Student: The target is DNA mismatch repair protein MutT from Lentisphaerota, possibly just one domain: MYCPKCGKQNFIEDSFKSFKCKDCSFSVFMNAGAAVVAIIRNEDNEVLFTVRKHNPFAGMLDLPGGFVDYEENAEDALKREVKEELNLDIYDIKYLLSLPNIYEFEGIAYHTLDLAFTCKVKDFLTIRTDDDVSGFKFISRKMVLIDDIGLRSVKEIVGILKGVTREI

The starting binder is a nanobody, numbered sequentially along its chain: QVQLVESGGGLVQPGGSLRLSCAASGFTFSGAFMNWYRQVPGQGLEWVTSISILGSTNYADSVKGRFTVSRDNPKSTVSLQMNSLKPEDTGVYYCMALELKPGPKEHWGQGTQVTVSS

Predicted structure:
Amino acid sequence: MYCPKCGKQNFIEDSFKSFKCKDCSFSVFMNAGAAVVAIIRNEDNEVLFTVRKHNPFAGMLDLPGGFVDYEENAEDALKREVKEELNLDIYDIKYLLSLPNIYEFEGIAYHTLDLAFTCKVKDFLTIRTDDDVSGFKFISRKMVLIDDIGLRSVKEIVGILKGVTREI
Amino acid sequence: QVQLVESGGGLVQPGGSLRLSCAASGFTFSGAFMNWYRQVPGQGLEWVTSISILGSTNYADSVKGRFTVSRDNPKSTVSLQMNSLKPEDTGVYYCMALELKPGPKEHWGQGTQVTVSS
């Protein structure tokens, strides 16, 4: 394939997910992106889900979250994304687990490491969706259906939540 | 092919008992979390109880102390003992198997009718 720096047709896979130009030595590493996901519960232990507005999986359930920006830690990314998507201020952010994910959008695959956190909100009085979500729902972990969820990592998180017999 | 077949439903008077059974095939039963749900007339689907792969149990508040879930991995069955039945327990009872590996999948039975009426 063509090198994006020098334009010569000698840009080839050098190792797993790395490419190098044999002419000018320009290198690219295809690293997974970092994403964060929030598990927020109400007083009835129902999980706060978002309804996706855009593809992939428009109309399906998701959890609040998004990509981590440059020079941003995971917790600050989560605060920012939840505030943007739902107008909520989260606190007591606790890491739960991480999972690999793949987004397919307009023929392009995006690989991420999704970091899942439990967190709290003071109340839901100000809850309001932004441009990126079409709605929200509170659903108990026992009542949410895996087939209503689009993203692989979110399915896996919810599967774990449904499998745990104790309240978390 | 995955199959979950519920049995043991029927008509019972208030205060009576029933034992439901769910026979499973077509997947690794011992690696699945087993669940009971019910569809109550005029209401949505509601979760009743779960039993983990290691036998840990959880119950909805409305059935705690009256219902007991158990599993028999060699026979690939999950059972629900329902005691002190109330008219509010009337509904179609569904067995559901949750597999987590290689990715989460829910398998549903066809249901068995339980009617608690005088």

How does it sit?

Tutor: Its framework residues Y37, L45 and W47 cover the target's K142–M143 loop. F33 in CDR1 rests on target G163, while CDR2 hydrogen-bonds to K142 and T165. CDR3 lies against helical target residues, including I146, G159 and K162. All structures and binding effects here are computed, so they may be mistaken.

Student: The first design combines S56→D and T57→H in CDR2 with L100→Y in CDR3. S56 hydrogen-bonds to target T165, T57 grazes it, and L100 rests on G159. Where does this land relative to the start?

Tutor: Above it, by prediction, so it becomes the current lead. Y100 hydrogen-bonds to the backbone of target G159 and G163, and binder F33 reaches T165, though D56 only brushes it. Glycines leave backbone exposed, which may suit tyrosine's hydroxyl, but the three mutations share the credit.

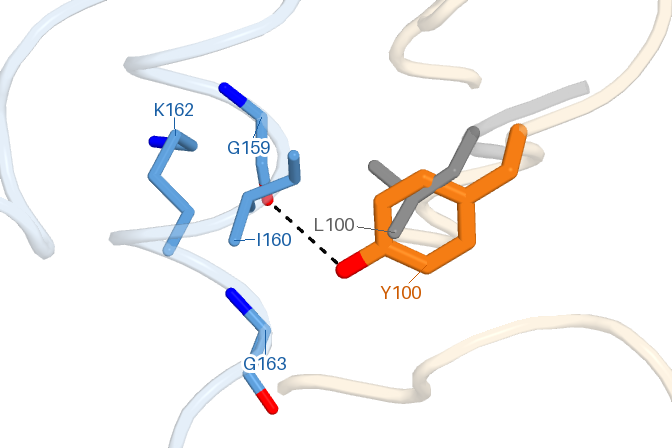
L100→Y near target G159 and G163, with the old side chain gray, the new one orange and target residues blue. Dashes in these pictures mark polar contacts in a single prediction; some don't hold up in repeat predictions, and the text doesn't count them.

Student: Binder G103, in CDR3, has no steady contact. Is G103→Y affinity-enhancing, reducing or neutral?

Tutor: Strongly reducing, in the prediction, with no reliable pose. The loop may need glycine's flexibility or small size.

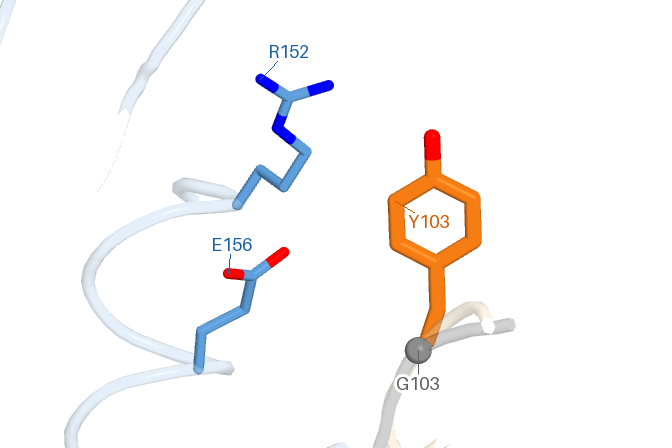
G103→Y overlaid on the lead's pose, near target R152 and E156.

Student: Binder L98, also in CDR3, leans on target K162. Would L98→N hurt binding?

Tutor: Yes, it's predicted to hurt badly, and the binder finds no convincing position. Leucine probably suits lysine's hydrocarbon stem better than a polar amide does.

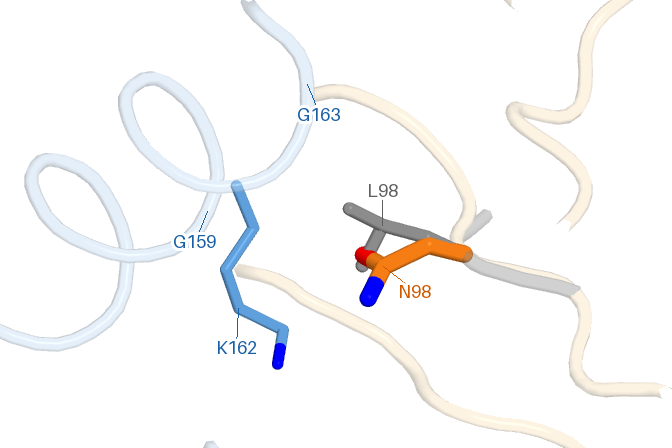
L98→N overlaid on the lead's pose, near target K162.

Student: Binder S52, in CDR2, hardly touches target T165. If we make S52→G, do we lose affinity?

Tutor: No, predicted affinity rises greatly, giving a new lead. G52 itself adds no contact, but F33 now meets target K162 and D56 hydrogen-bonds to T165, while the S50–K142 and Y100–G163 bonds go. Removing the side chain may let its neighbours settle closer.

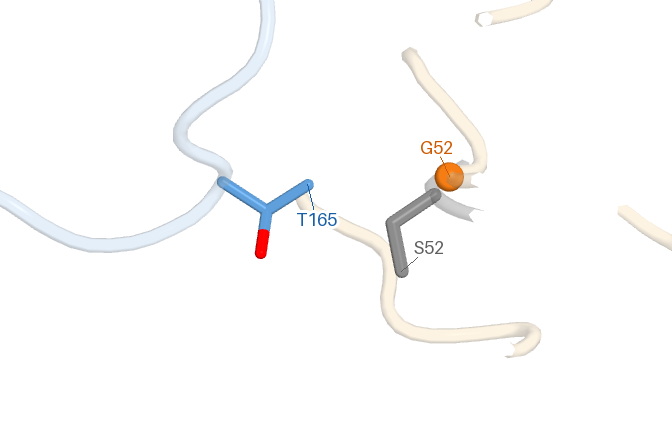
S52→G beside target T165.

Student: Next come H57→T, Y100→L and G103→E. H57 skims target T165, Y100 bonds to G159, and G103 has no stable partner. Is affinity enhanced over the current lead?

Tutor: No, it's predicted to be much diminished, without a dependable pose. Losing tyrosine's hydroxyl or putting an acid near target E156 could each contribute.

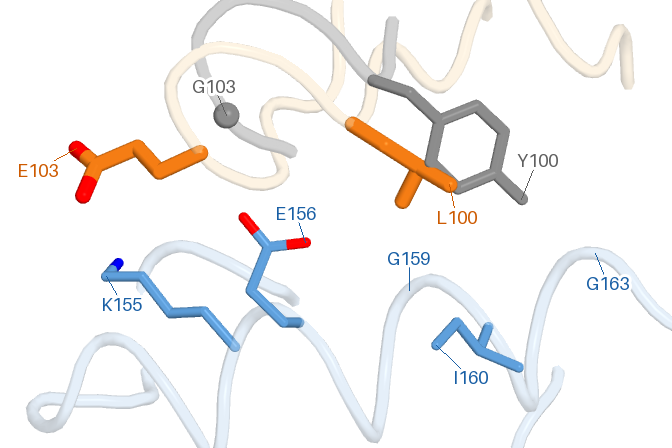
Y100→L and G103→E overlaid on the lead's pose, near target E156 and G159.

Student: Binder L98 now only brushes target I146, G159 and K162. E106, in CDR3, bonds to I146's backbone and salt-bridges K162. Would L98→H with E106→D be a step backward?

Tutor: Yes, modelled binding worsens sharply, and the placement is uncertain. Aspartate may be too short to reach both partners, though histidine could also be responsible.

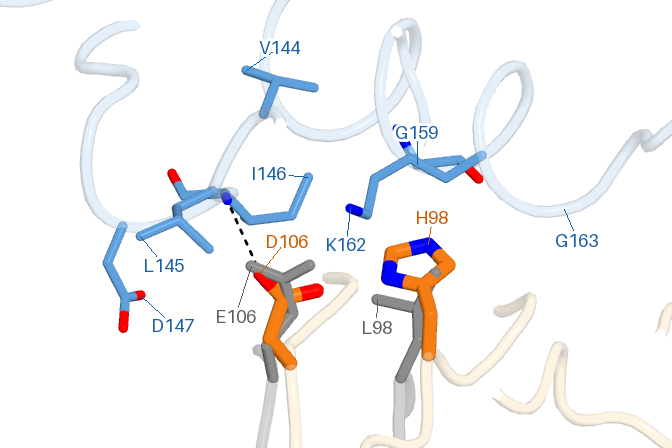
E106→D and L98→H near target I146 and K162.

Student: Consider N58→I, Y100→I and E106→V. N58, in CDR2, bonds to target T165's backbone, Y100 to G159's and E106 to I146's. Where does that land?

Tutor: Far below the current lead, as computed, with no trustworthy pose. These hydrophobic side chains cannot make those bonds or the K162 salt bridge, which plausibly explains it.

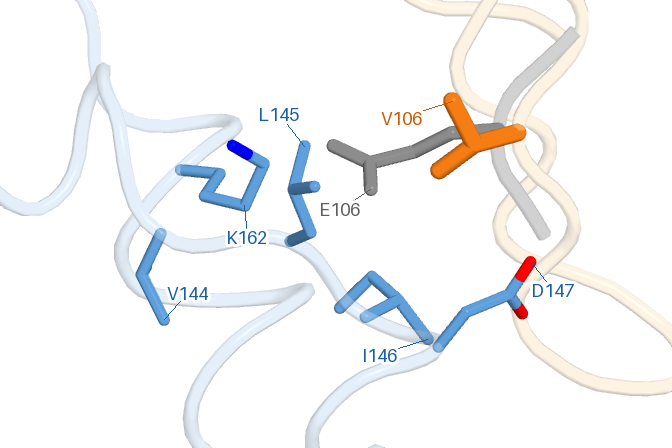
E106→V overlaid on the lead's pose, near target I146 and K162.

Student: How would you categorise G52→I, L98→T and Y100→L? G52 and L98 touch the target lightly, and Y100 holds G159.

Tutor: As heavily affinity-reducing, by prediction, and no clear pose emerges. Isoleucine may crowd the space glycine freed, but both CDR3 mutations are suspects too.

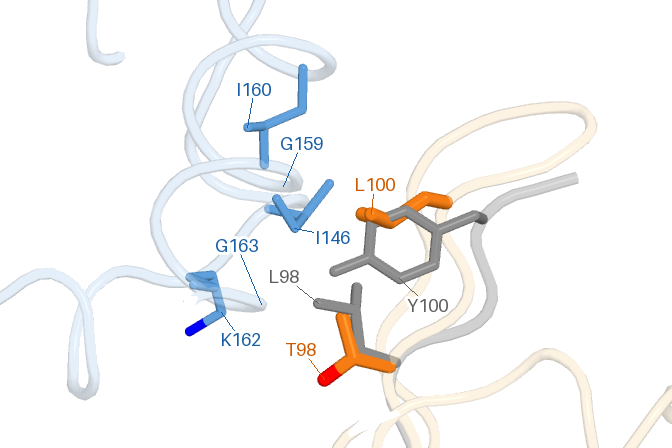
Y100→L and L98→T overlaid on the lead's pose, near target G159 and K162.

Student: Binder N58 packs against target T165 as well as bonding to it. Would N58→D alone hurt?

Tutor: Yes, considerably, the prediction says. D58 forms salt bridges with target R141 and K142, but the binder sits differently. Those attractions may favor a poorer overall fit.

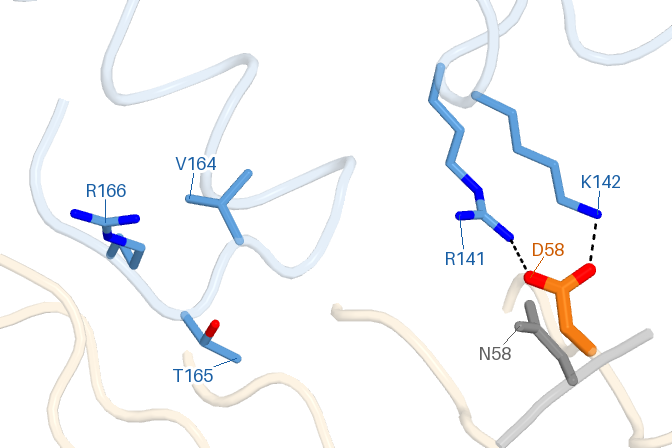
N58→D near target R141, K142 and T165.

Student: Binder G103 still lacks a steady contact. If we make G103→Y on this lead, do we lose affinity?

Tutor: Yes, predicted affinity falls steeply. Y103 packs against target R152 and K155, and Y100 reaches I160, but Y100 loses its G159 bond and F33 leaves K162 and T165. The new packing seems to displace more useful contacts.

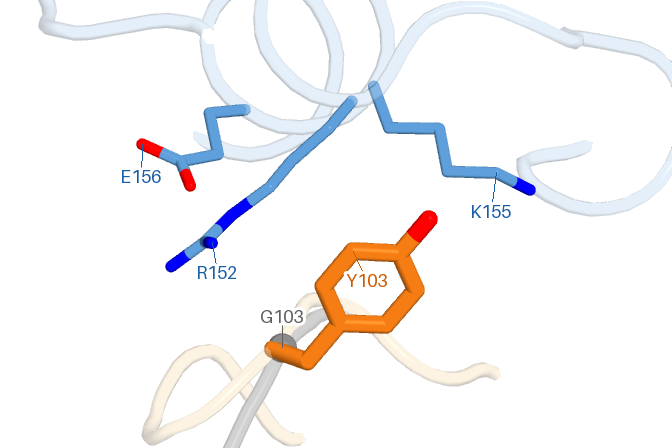
G103→Y near target R152, K155 and E156.

Student: Binder F33 covers target K162, G163 and T165, while H57 grazes T165. Does F33→Y with H57→N enhance affinity?

Tutor: No, it's diminished in the model. Y33 keeps the packing and adds hydrogen bonds to target K142 and K162's backbone, while N57 stays peripheral. The contacts don't explain the decline.

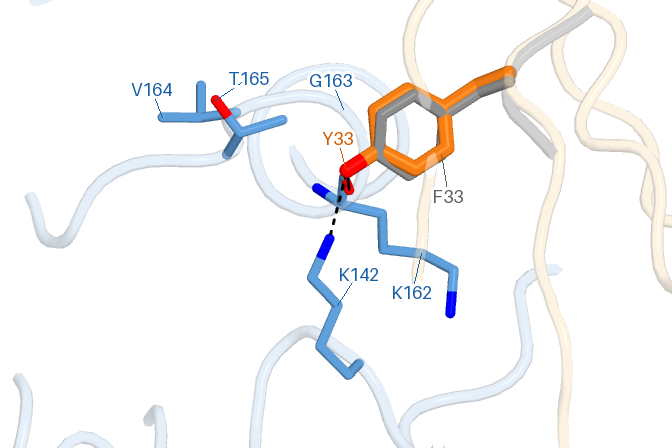
F33→Y near target K142, K162 and T165.

Student: Would G52→S, H57→T and Y100→L be a step backward? The first two positions skim target T165, and Y100 bonds to G159.

Tutor: Yes, a long one, by prediction. L100 still rests on G159 but cannot bond to it, and the F33–K162 contact and D56–T165 bond vanish. Those last two arrived with G52, so restoring serine probably contributes.

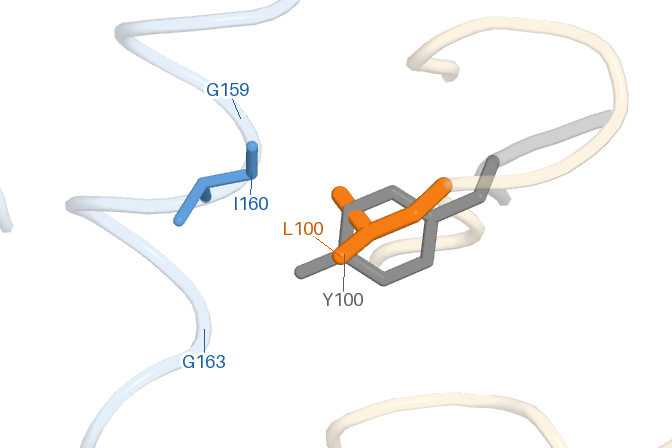
Y100→L near target G159 and G163.

Student: Now take F33→R, D56→G and Y100→V. F33 lies against target K162, G163 and T165, D56 bonds to T165, and Y100 to G159. Above or below the current lead?

Tutor: Far below in predicted binding, with no settled pose. Both rings and both bonds are removed, and arginine may repel target K162.

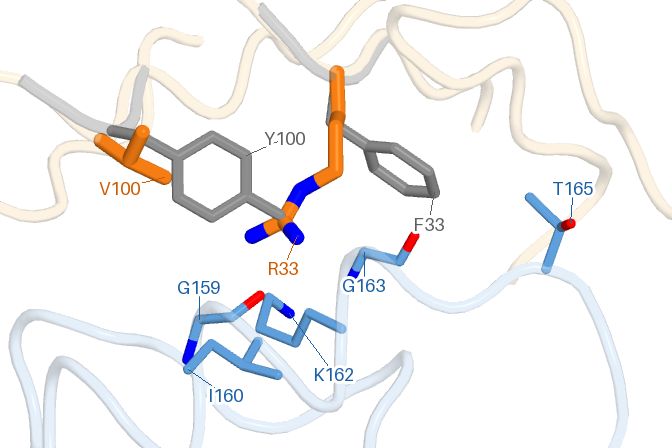
F33→R and Y100→V overlaid on the lead's pose, near target G159, K162 and T165.

Student: Binder D56 bonds to target T165, which H57 merely brushes. Which category fits D56→S with H57→T?

Tutor: Markedly affinity-reducing, as modelled, and the pose is unreliable. Serine bonded to T165 at the start, so the contacts offer little explanation. Still, Y100 and G52 apparently need at least one of these CDR2 residues alongside them.

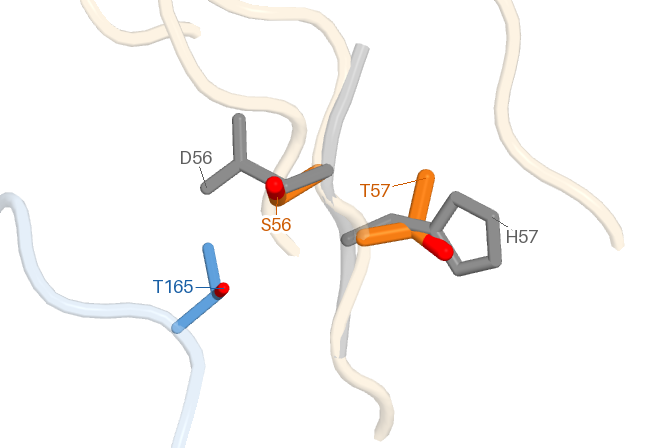
D56→S and H57→T overlaid on the lead's pose, near target T165.

Student: Would F33→I hurt, with that ring spanning target K162, G163 and T165?

Tutor: Yes, it's expected to. I33 only just reaches G163, although binder S50 regains its K142 bond. A flat ring probably covers this stretch better than a branched chain.

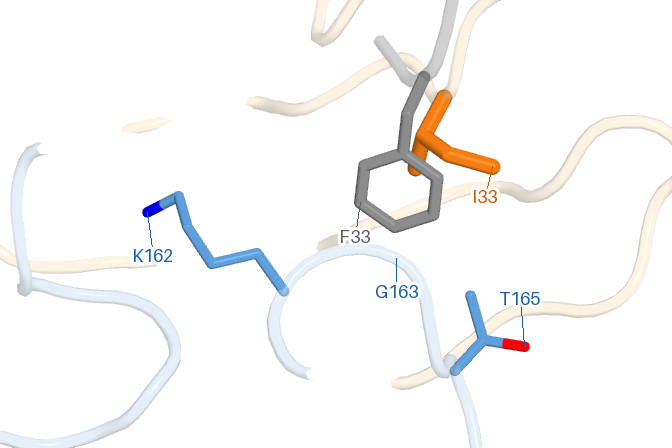
F33→I near target K162, G163 and T165.

Student: Binder N58 bonds to target T165's backbone, and K101, in CDR3, has no steady contact. With N58→D and K101→D, do we lose affinity?

Tutor: No, we gain it, by prediction, and this becomes the current lead. D58 salt-bridges target K142 while still packing on T165, and F33 extends to V164. D101 makes no lasting contact, yet it is the only difference from N58→D alone. Perhaps it acts through loop shape or overall charge near this lysine-rich surface.

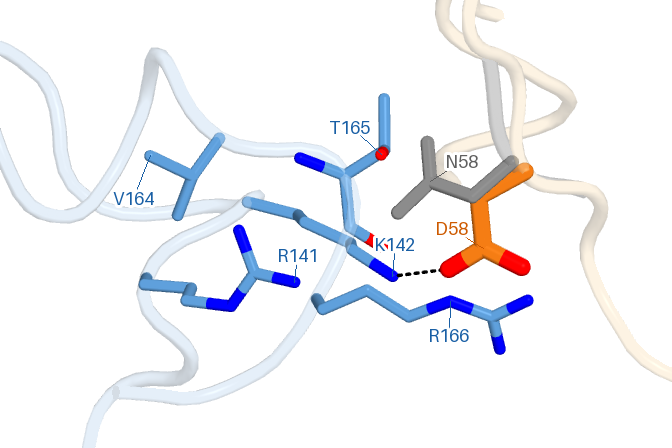
N58→D near target R141, K142 and T165.

Student: In this lead, binder L98 rests against target K162. Does L98→N enhance affinity here?

Tutor: No, computed affinity is greatly diminished, again without a credible pose. The same result in two backgrounds suggests that this position needs hydrophobic bulk.

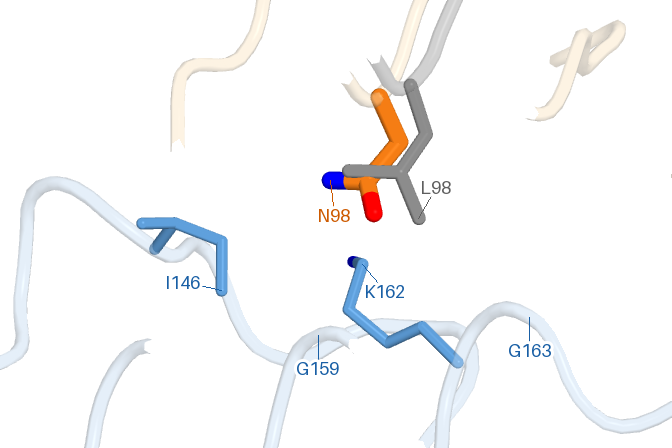
L98→N near target I146, G159 and K162.

Student: Would F33→K, D56→L and G103→D be a step backward? F33 spans target K162 through T165, D56 bonds to T165, and G103 grazes E156.

Tutor: Yes, predicted binding worsens drastically, leaving the placement in doubt. Lysine near target K162 and aspartate near E156 could both be repelled, and leucine cannot bond to T165.

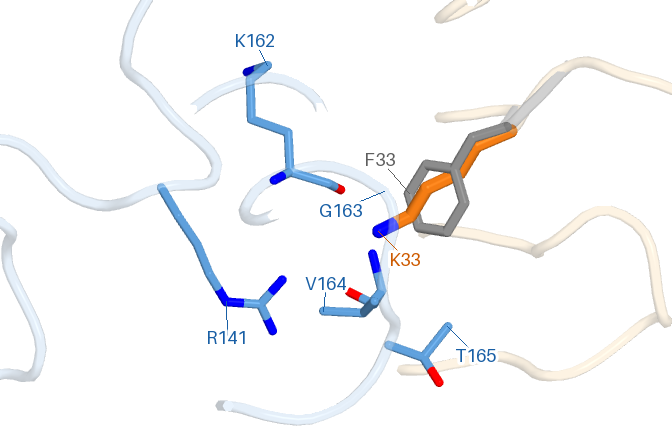
F33→K overlaid on the lead's pose, near target K162 through T165.

Student: Which design is best overall?

Tutor: The one carrying S52→G, S56→D, T57→H, N58→D, L100→Y and K101→D. It is predicted to bind far better than the start, with a confidently modelled interface: QVQLVESGGGLVQPGGSLRLSCAASGFTFSGAFMNWYRQVPGQGLEWVTSIGILGDHDYADSVKGRFTVSRDNPKSTVSLQMNSLKPEDTGVYYCMALEYDPGPKEHWGQGTQVTVSS

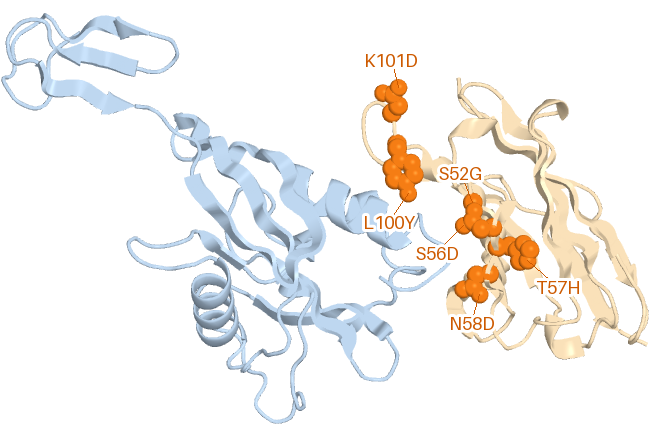
The final complex, with the target pale blue, the binder pale orange and side chains that differ from the start as orange spheres.

Student: So what does this target want from a binder?

Tutor: The predictions favor phenylalanine at binder position 33 over target K162–T165, leucine at 98 against K162, and glycine at 52 and 103. From combined mutations, they also favor Y100 for the exposed backbone of G159 and G163, E106 for I146 and K162, and D56 with H57 beside T165. D58 facing K142 is favored only together with D101. Binder Y37, L45, W47 and P104 also carry the interface, though they were never varied.

The predictions argue against a polar residue at 98, bulk at 103, and stripping away the rings or the hydrogen-bonding side chains. Avoid adding contacts that shift the pose or displace existing ones.